# Designing a minibinder for a viral A-type inclusion protein from Dyadobacter

The target, a viral A-type inclusion protein from Dyadobacter: MKQYLAIIFLFCLLGSCSDNKEQVNELEKEVLDTHDDVMAYMDDIMTLRNRIKKELASIDSLENEGIADNNGAQQRLTLQQLDDQLDQSDAQMMQWMRAYNGDSAKNLNTQEAMRYFEVEKEKIDQLKSNTEKSVQEVKTYFEKQNEH

The starting binder: KFKKIIEVVEKLVEKYGFKHRISFDEDLMNEEPVLAKAIEMLVEYLKVKYGGDKVKEFVKELSEEIKKVLKE

Backbone model:
Amino acid sequence: MKQYLAIIFLFCLLGSCSDNKEQVNELEKEVLDTHDDVMAYMDDIMTLRNRIKKELASIDSLENEGIADNNGAQQRLTLQQLDDQLDQSDAQMMQWMRAYNGDSAKNLNTQEAMRYFEVEKEKIDQLKSNTEKSVQEVKTYFEKQNEH
Amino acid sequence: KFKKIIEVVEKLVEKYGFKHRISFDEDLMNEEPVLAKAIEMLVEYLKVKYGGDKVKEFVKELSEEIKKVLKE
């Protein structure tokens, strides 16, 4: 058996594993990819908030005409809460983007840069989860309205 | 006027070679606060993706062109 083949194979493995800057770049890419996932919800949020606005205006119109009932008052409270959740999702995304400092973080040493992007990954993951939940709750509300 | 502002945004995004995921829908963006929020979101998104320095001239030109549209 030729032992130099095993030595050559080991050198190839060592040559491919030594770049810590690639880990930082890959983690930042994960942060930015997740950010893009959240941004894909922004069209949904805009559409749903516009629909909530129209529904609230319809309820207001009926109340001004004296055709209000307890069901309309409850719908107003629910729609206002749903809109507040969507507004909070927009505000949280804006706050995250304004605070994001990826270019400066890449000037840190590798360990500190990794820690920065790990923290930002946790933040954007939570924002994504919260945004998905808020959007789905509004969609579910309107789906139930159509069923009834 | 809002249609002209949207056209300015789209022209400048193309001029600077930026890519983004924000849809500028004339039917949804028929009020100043809605359109202004979408433009702010675009600017912050571009700063995240391309860095603030690279976006600086885009923001300056966008502000100038929007002011021209609003004067008319």

Every structure and binding effect here is a computed prediction and could be mistaken.

## The binder's loops and second helix

What is the expected effect of mutating the binder's Glu31 to Trp, Glu44 to Tyr and Gly51 to Leu? Binding is expected to diminish sharply, so the starting design remains the reference, our best so far. Trp31 gives up a salt bridge to the target's Lys53, and the binder's Met41 loses contact with the target's Met97. Tyr44 keeps the same partners, and Leu51, like the glycine, only grazes the target. No single mutation can be blamed.

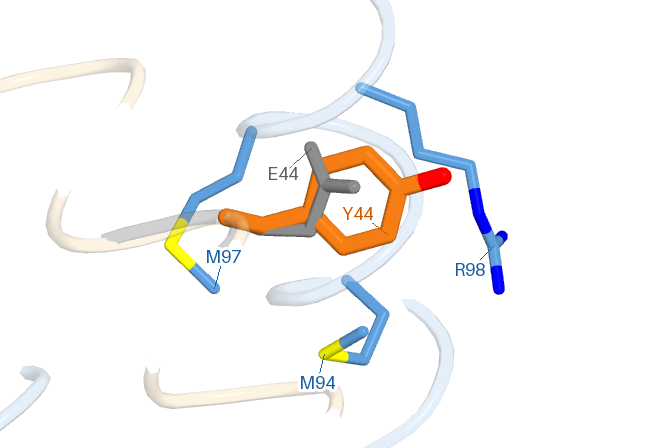
Glu44 to Tyr beside the target's Met94, Met97 and Arg98, with the old side chain gray, the new one orange and target residues blue. Only one of the repeated predictions is pictured each time, with dashes for its possible hydrogen bonds; a bond that most other predictions lack is treated as absent in the text.

Does Leu28 to Gln reduce the binder's affinity? No, predicted affinity stays about level. This loop leucine rests against the target's Met46, Thr47 and Asn50. Glutamine keeps the Met46 contact and makes a backbone hydrogen bond to Asn50, perhaps offsetting the lost packing.

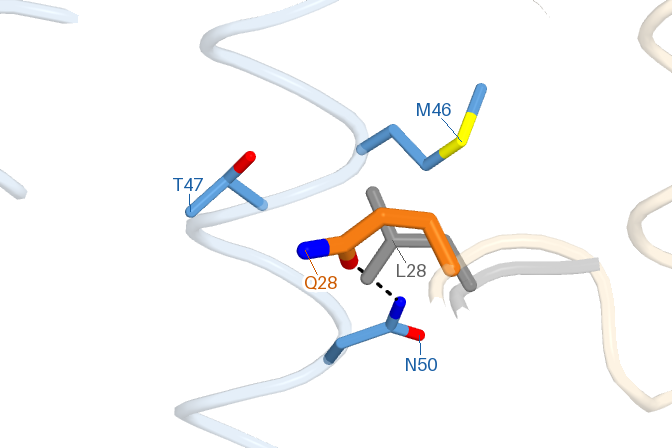
Leu28 to Gln near the target's Met46, Thr47 and Asn50.

How does Lys37 to His compare with the reference? It probably outperforms it, and becomes the new reference. The lysine, in the second helix, has no lasting target contact. Histidine hydrogen-bonds to the target's Asp90 and lies against both Asp90 and Met94, suggesting that a compact polar ring suits this spot. The binder's Ser23 also gains a hydrogen bond to the target's Asp43, although Met41 and Glu44 each shed a contact.

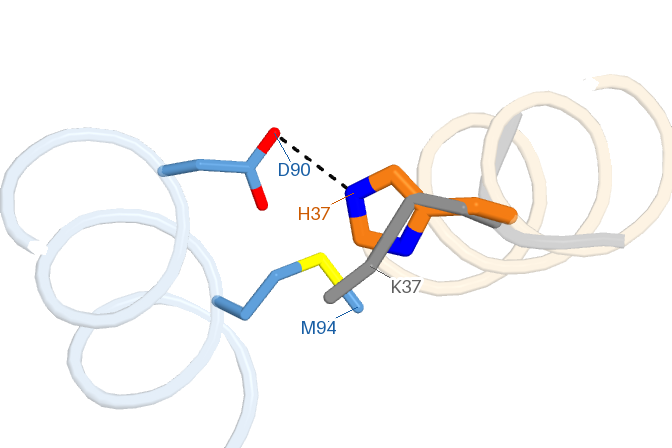
Lys37 to His with the target's Asp90 and Met94.

Suppose we introduce Arg21 to Pro, Glu31 to Asp and Gly52 to Lys. What happens to binding? It would likely improve, and all three join His37 in the reference. The contacts offer little explanation: Pro21 and Lys52 only brush the target, and Asp31 loses the salt bridge to the target's Lys53. Proline might stiffen its loop, but we cannot divide the credit.

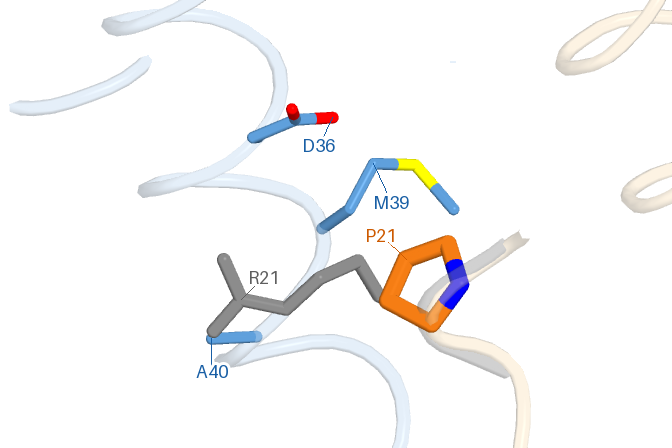
Arg21 to Pro near the target's Asp36, Met39 and Ala40.

Asp27 to Glu, Leu28 to Val and Glu44 to Trp: gain, loss or wash? A predicted wash, so the reference stands. In the loop, Glu27 just reaches the target's Asn50 and Lys54, while position 28 trades Asn50 for Met46. Trp44, despite its bulk, meets the same target residues as the glutamate, Met97 and Arg98.

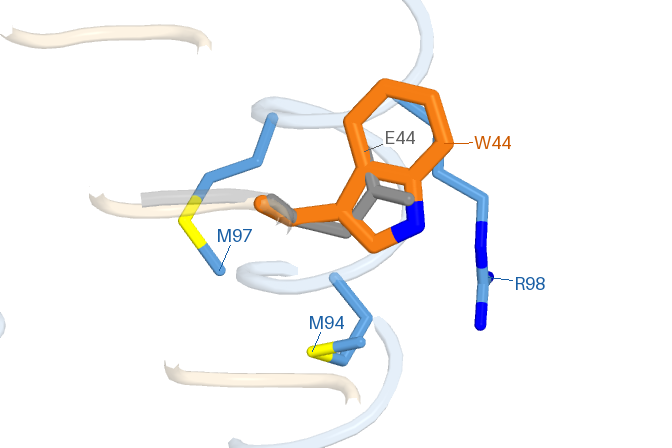
Glu44 to Trp beside the target's Met94, Met97 and Arg98.

## The first helix and the face of the second

Is the candidate with Lys1 to Met, Val9 to Thr and Glu44 to Trp predicted to be an improvement? No, it is roughly equal. Positions 1 and 9 make no steady contact with the target before or after, and Trp44 again finds no new partner.

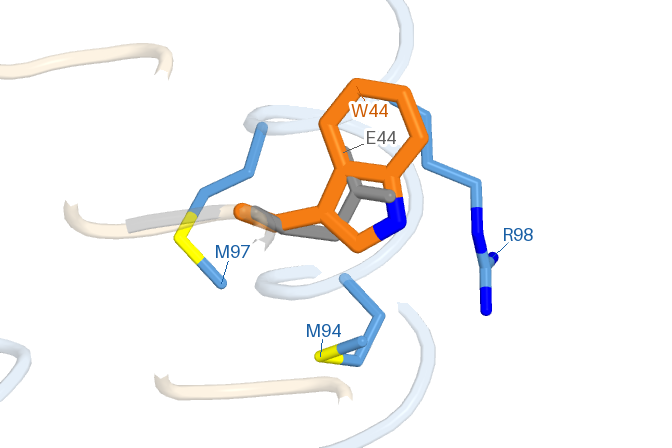
Glu44 to Trp with the target's Met94, Met97 and Arg98.

What should we expect from Val9 to Thr alone? Essentially no effect on predicted binding. The two side chains are similar in shape, and neither engages the target from this spot in the first helix.

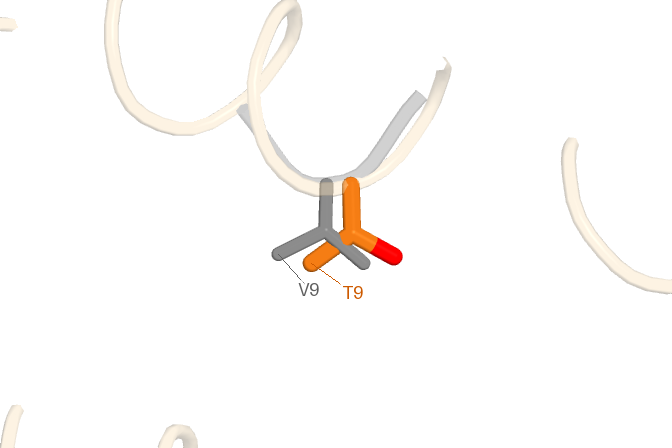
Val9 to Thr, with no target residue near enough to show.

Do Glu44 to Gly, Tyr45 to Phe and Val48 to Ala together reduce affinity? Yes, the predicted drop is large. Gly44 keeps only a faint touch on the target's Met97. Phe45 still lies against the target's His35 and Met39, but lacks the hydroxyl to hydrogen-bond with Asp36. Ala48 retains the target's Tyr100 while losing His35, Trp96 and Met97. Glycine may also loosen the helix, so there are several possible causes.

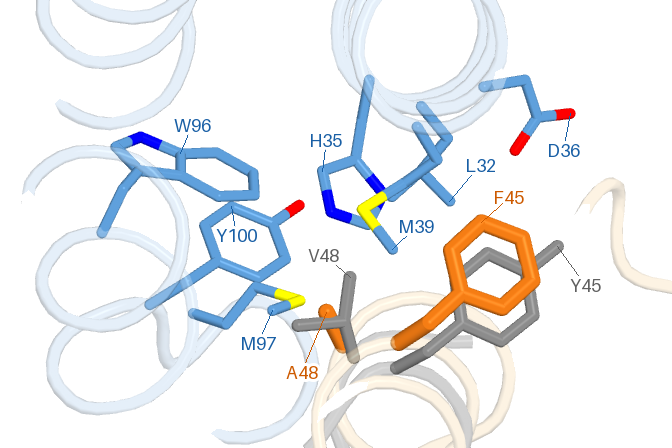
Tyr45 to Phe and Val48 to Ala among the target's Leu32, His35, Asp36, Met39, Trp96, Met97 and Tyr100.

How does Glu40 to Asp measure up? It probably matches the reference, which keeps Glu40. Both acids sit against the target's Met94 and form a salt bridge with Arg98, so the shorter side chain apparently reaches far enough.

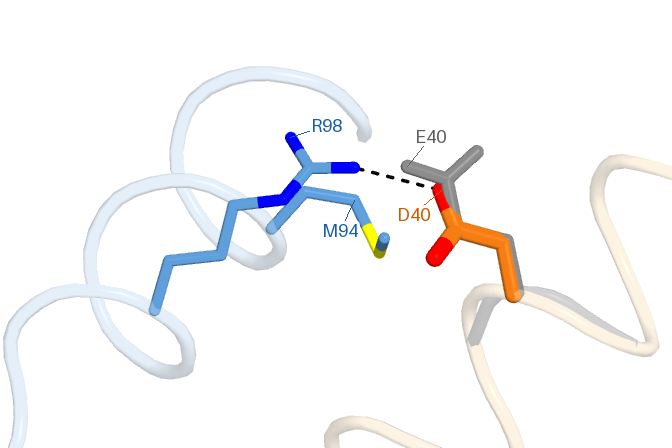
Glu40 to Asp with the target's Met94 and Arg98.

Suppose we change only Tyr45 to Lys. What follows? Binding would probably weaken greatly. Lysine keeps contact with the target's Met39 but loses the packing against His35 and the hydrogen bond to Asp36. The bond from the binder's Ser23 to the target's Asp43 goes too. A positive charge near an aspartate sounds attractive, yet a flexible chain seems a poor substitute for a ring that both packs and bonds.

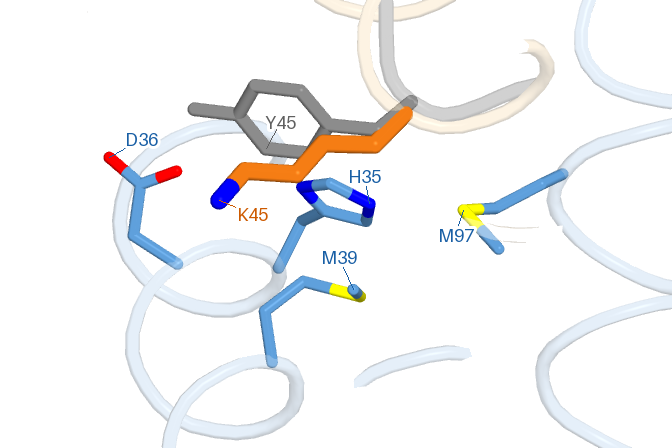
Tyr45 to Lys near the target's His35, Asp36, Met39 and Met97.

And Val48 to Ala by itself: gain, loss or wash? A predicted loss. Valine nestles among the target's His35, Trp96, Met97 and Tyr100, whereas alanine only skims Leu32 and Tyr100, probably leaving this largely aromatic patch underfilled. The binder's Met41 and Tyr45 pick up some packing, but Ser23 again loses its hydrogen bond.

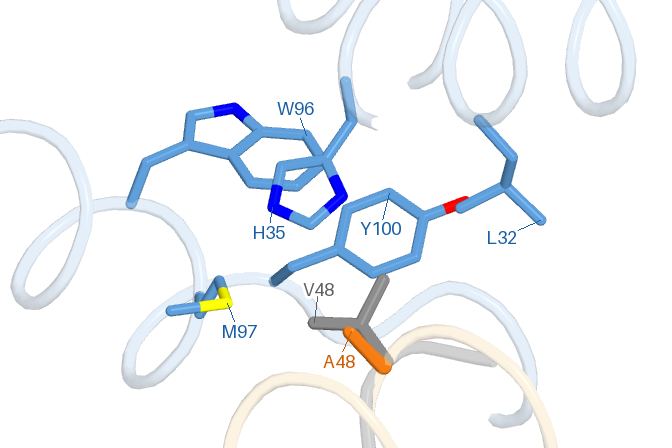
Val48 to Ala amid the target's Leu32, His35, Trp96, Met97 and Tyr100.

## Around the target's methionines

Is Glu44 to Gln predicted to improve on the reference? No, the two are about even. Glutamine keeps the target's Met97 and Arg98 and adds Met94. Removing the negative charge has no apparent cost, even beside an arginine.

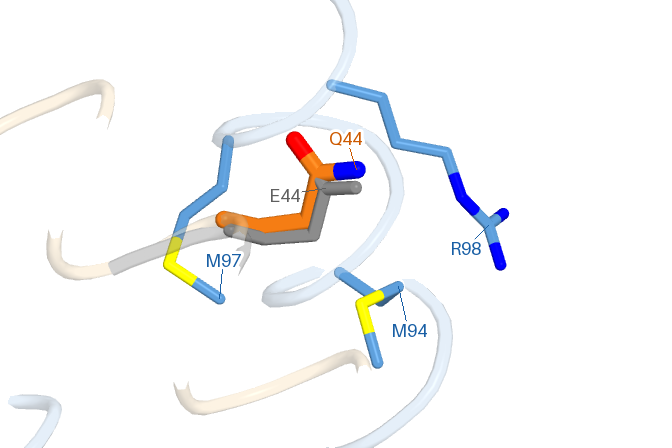
Glu44 to Gln beside the target's Met94, Met97 and Arg98.

What effect should Ala38 to Trp have? Little or none is expected. Alanine hardly reaches the target's Met46, while tryptophan presses against both Met42 and Met46. The binder's Met41, however, exchanges the target's Met42 for Met97, so the ring may partly be taking over a surface that was already covered.

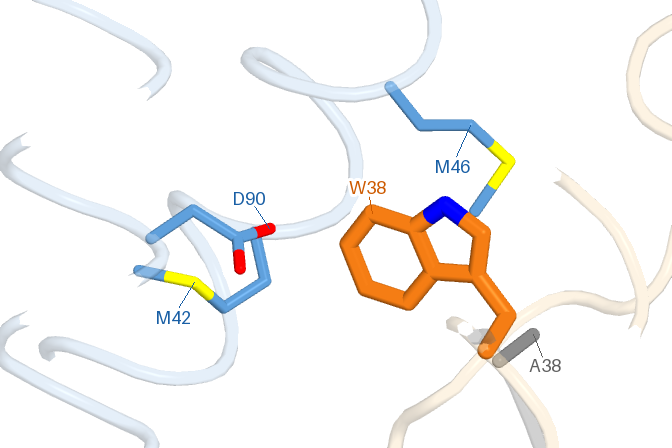
Ala38 to Trp near the target's Met42, Met46 and Asp90.

Does Glu44 to Leu lower affinity? No, the model leaves it about where it is. Like glutamine, leucine contacts the target's Met94, Met97 and Arg98. Acidic, neutral polar and hydrophobic side chains all seem acceptable here.

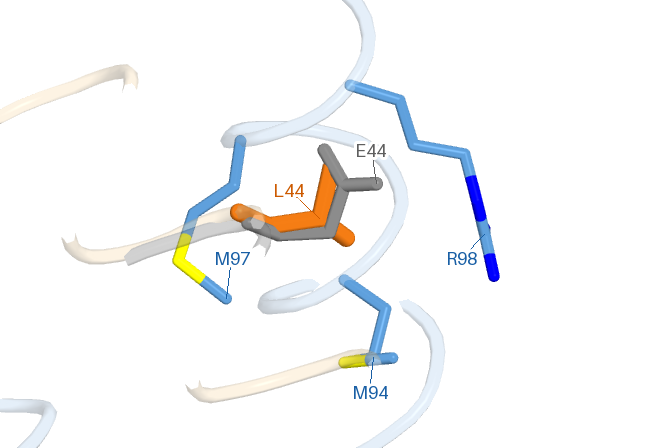
Glu44 to Leu beside the target's Met94, Met97 and Arg98.

How does a candidate with Leu28 to Phe, Tyr45 to Asn and Tyr50 to Thr compare? It probably underperforms the reference. Phe28 adds packing against the target's Met46 and Thr47, and position 50 stays out of contact. Asn45 keeps the target's Met39 and hydrogen-bonds to His35 in place of Asp36, while the binder's Ser23 loses its bond. Given the lysine result, losing Tyr45 is the likeliest cause, though it is not isolated here.

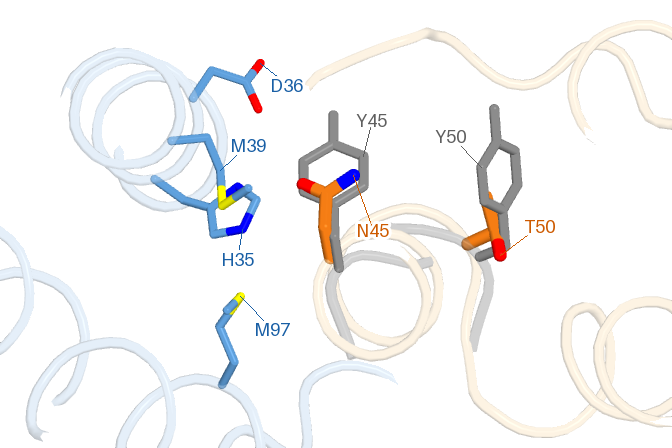
Tyr45 to Asn and Tyr50 to Thr, shown with the target's His35, Asp36, Met39 and Met97.

Suppose we combine Val8 to Ile, Glu14 to Lys and Glu44 to Trp. What happens to binding? Probably very little. Neither first-helix position engages the target, even with the charge at 14 reversed, and Trp44 simply keeps the contacts with the target's Met97 and Arg98.

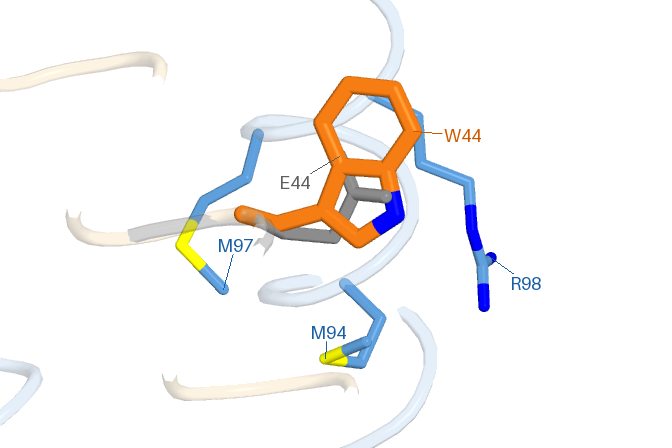
Glu44 to Trp against the target's Met94, Met97 and Arg98.

## What the target wants

The best design carries Arg21 to Pro, Glu31 to Asp, Lys37 to His and Gly52 to Lys, and is predicted to bind better than the starting one, with a confidently modelled interface.

Its sequence: KFKKIIEVVEKLVEKYGFKHPISFDEDLMNDEPVLAHAIEMLVEYLKVKYGKDKVKEFVKELSEEIKKVLKE

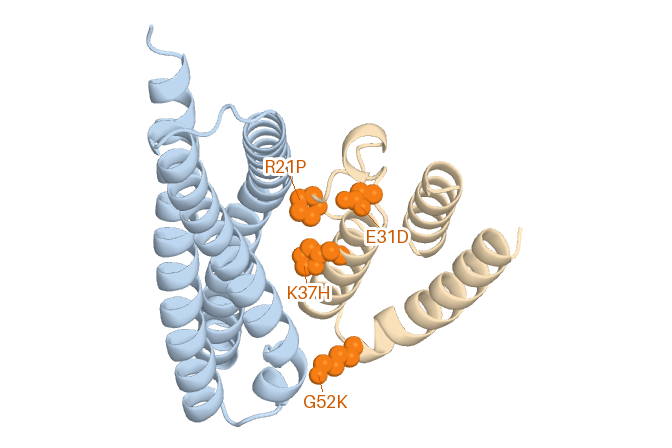
The whole final complex, with the target pale blue, the binder pale orange and side chains that differ from the start as orange spheres.

The predictions favor an interface carried by the binder's second helix. They favor tyrosine at 45, packing against the target's His35 and Met39 while bonding to Asp36, and a hydrophobic side chain such as valine at 48, filling the space by Trp96, Met97 and Tyr100. Histidine at 37, paired with the target's Asp90 and Met94, is the only mutation predicted to help on its own. Pro21, Asp31 and Lys52 are supported only as a group.

Either acid at binder position 40 pairs with the target's Arg98. The binder's Ile22, Met29 and Met41 cover target methionines, while Ser23 and Lys49 bond to the target's Asp43 and Asp36, respectively, though none of these was varied.

Positions 28, 38 and 44 accept some variety, but extra bulk there brings no predicted gain. Above all, the predictions argue against replacing Tyr45 with a flexible, charged side chain or shrinking Val48.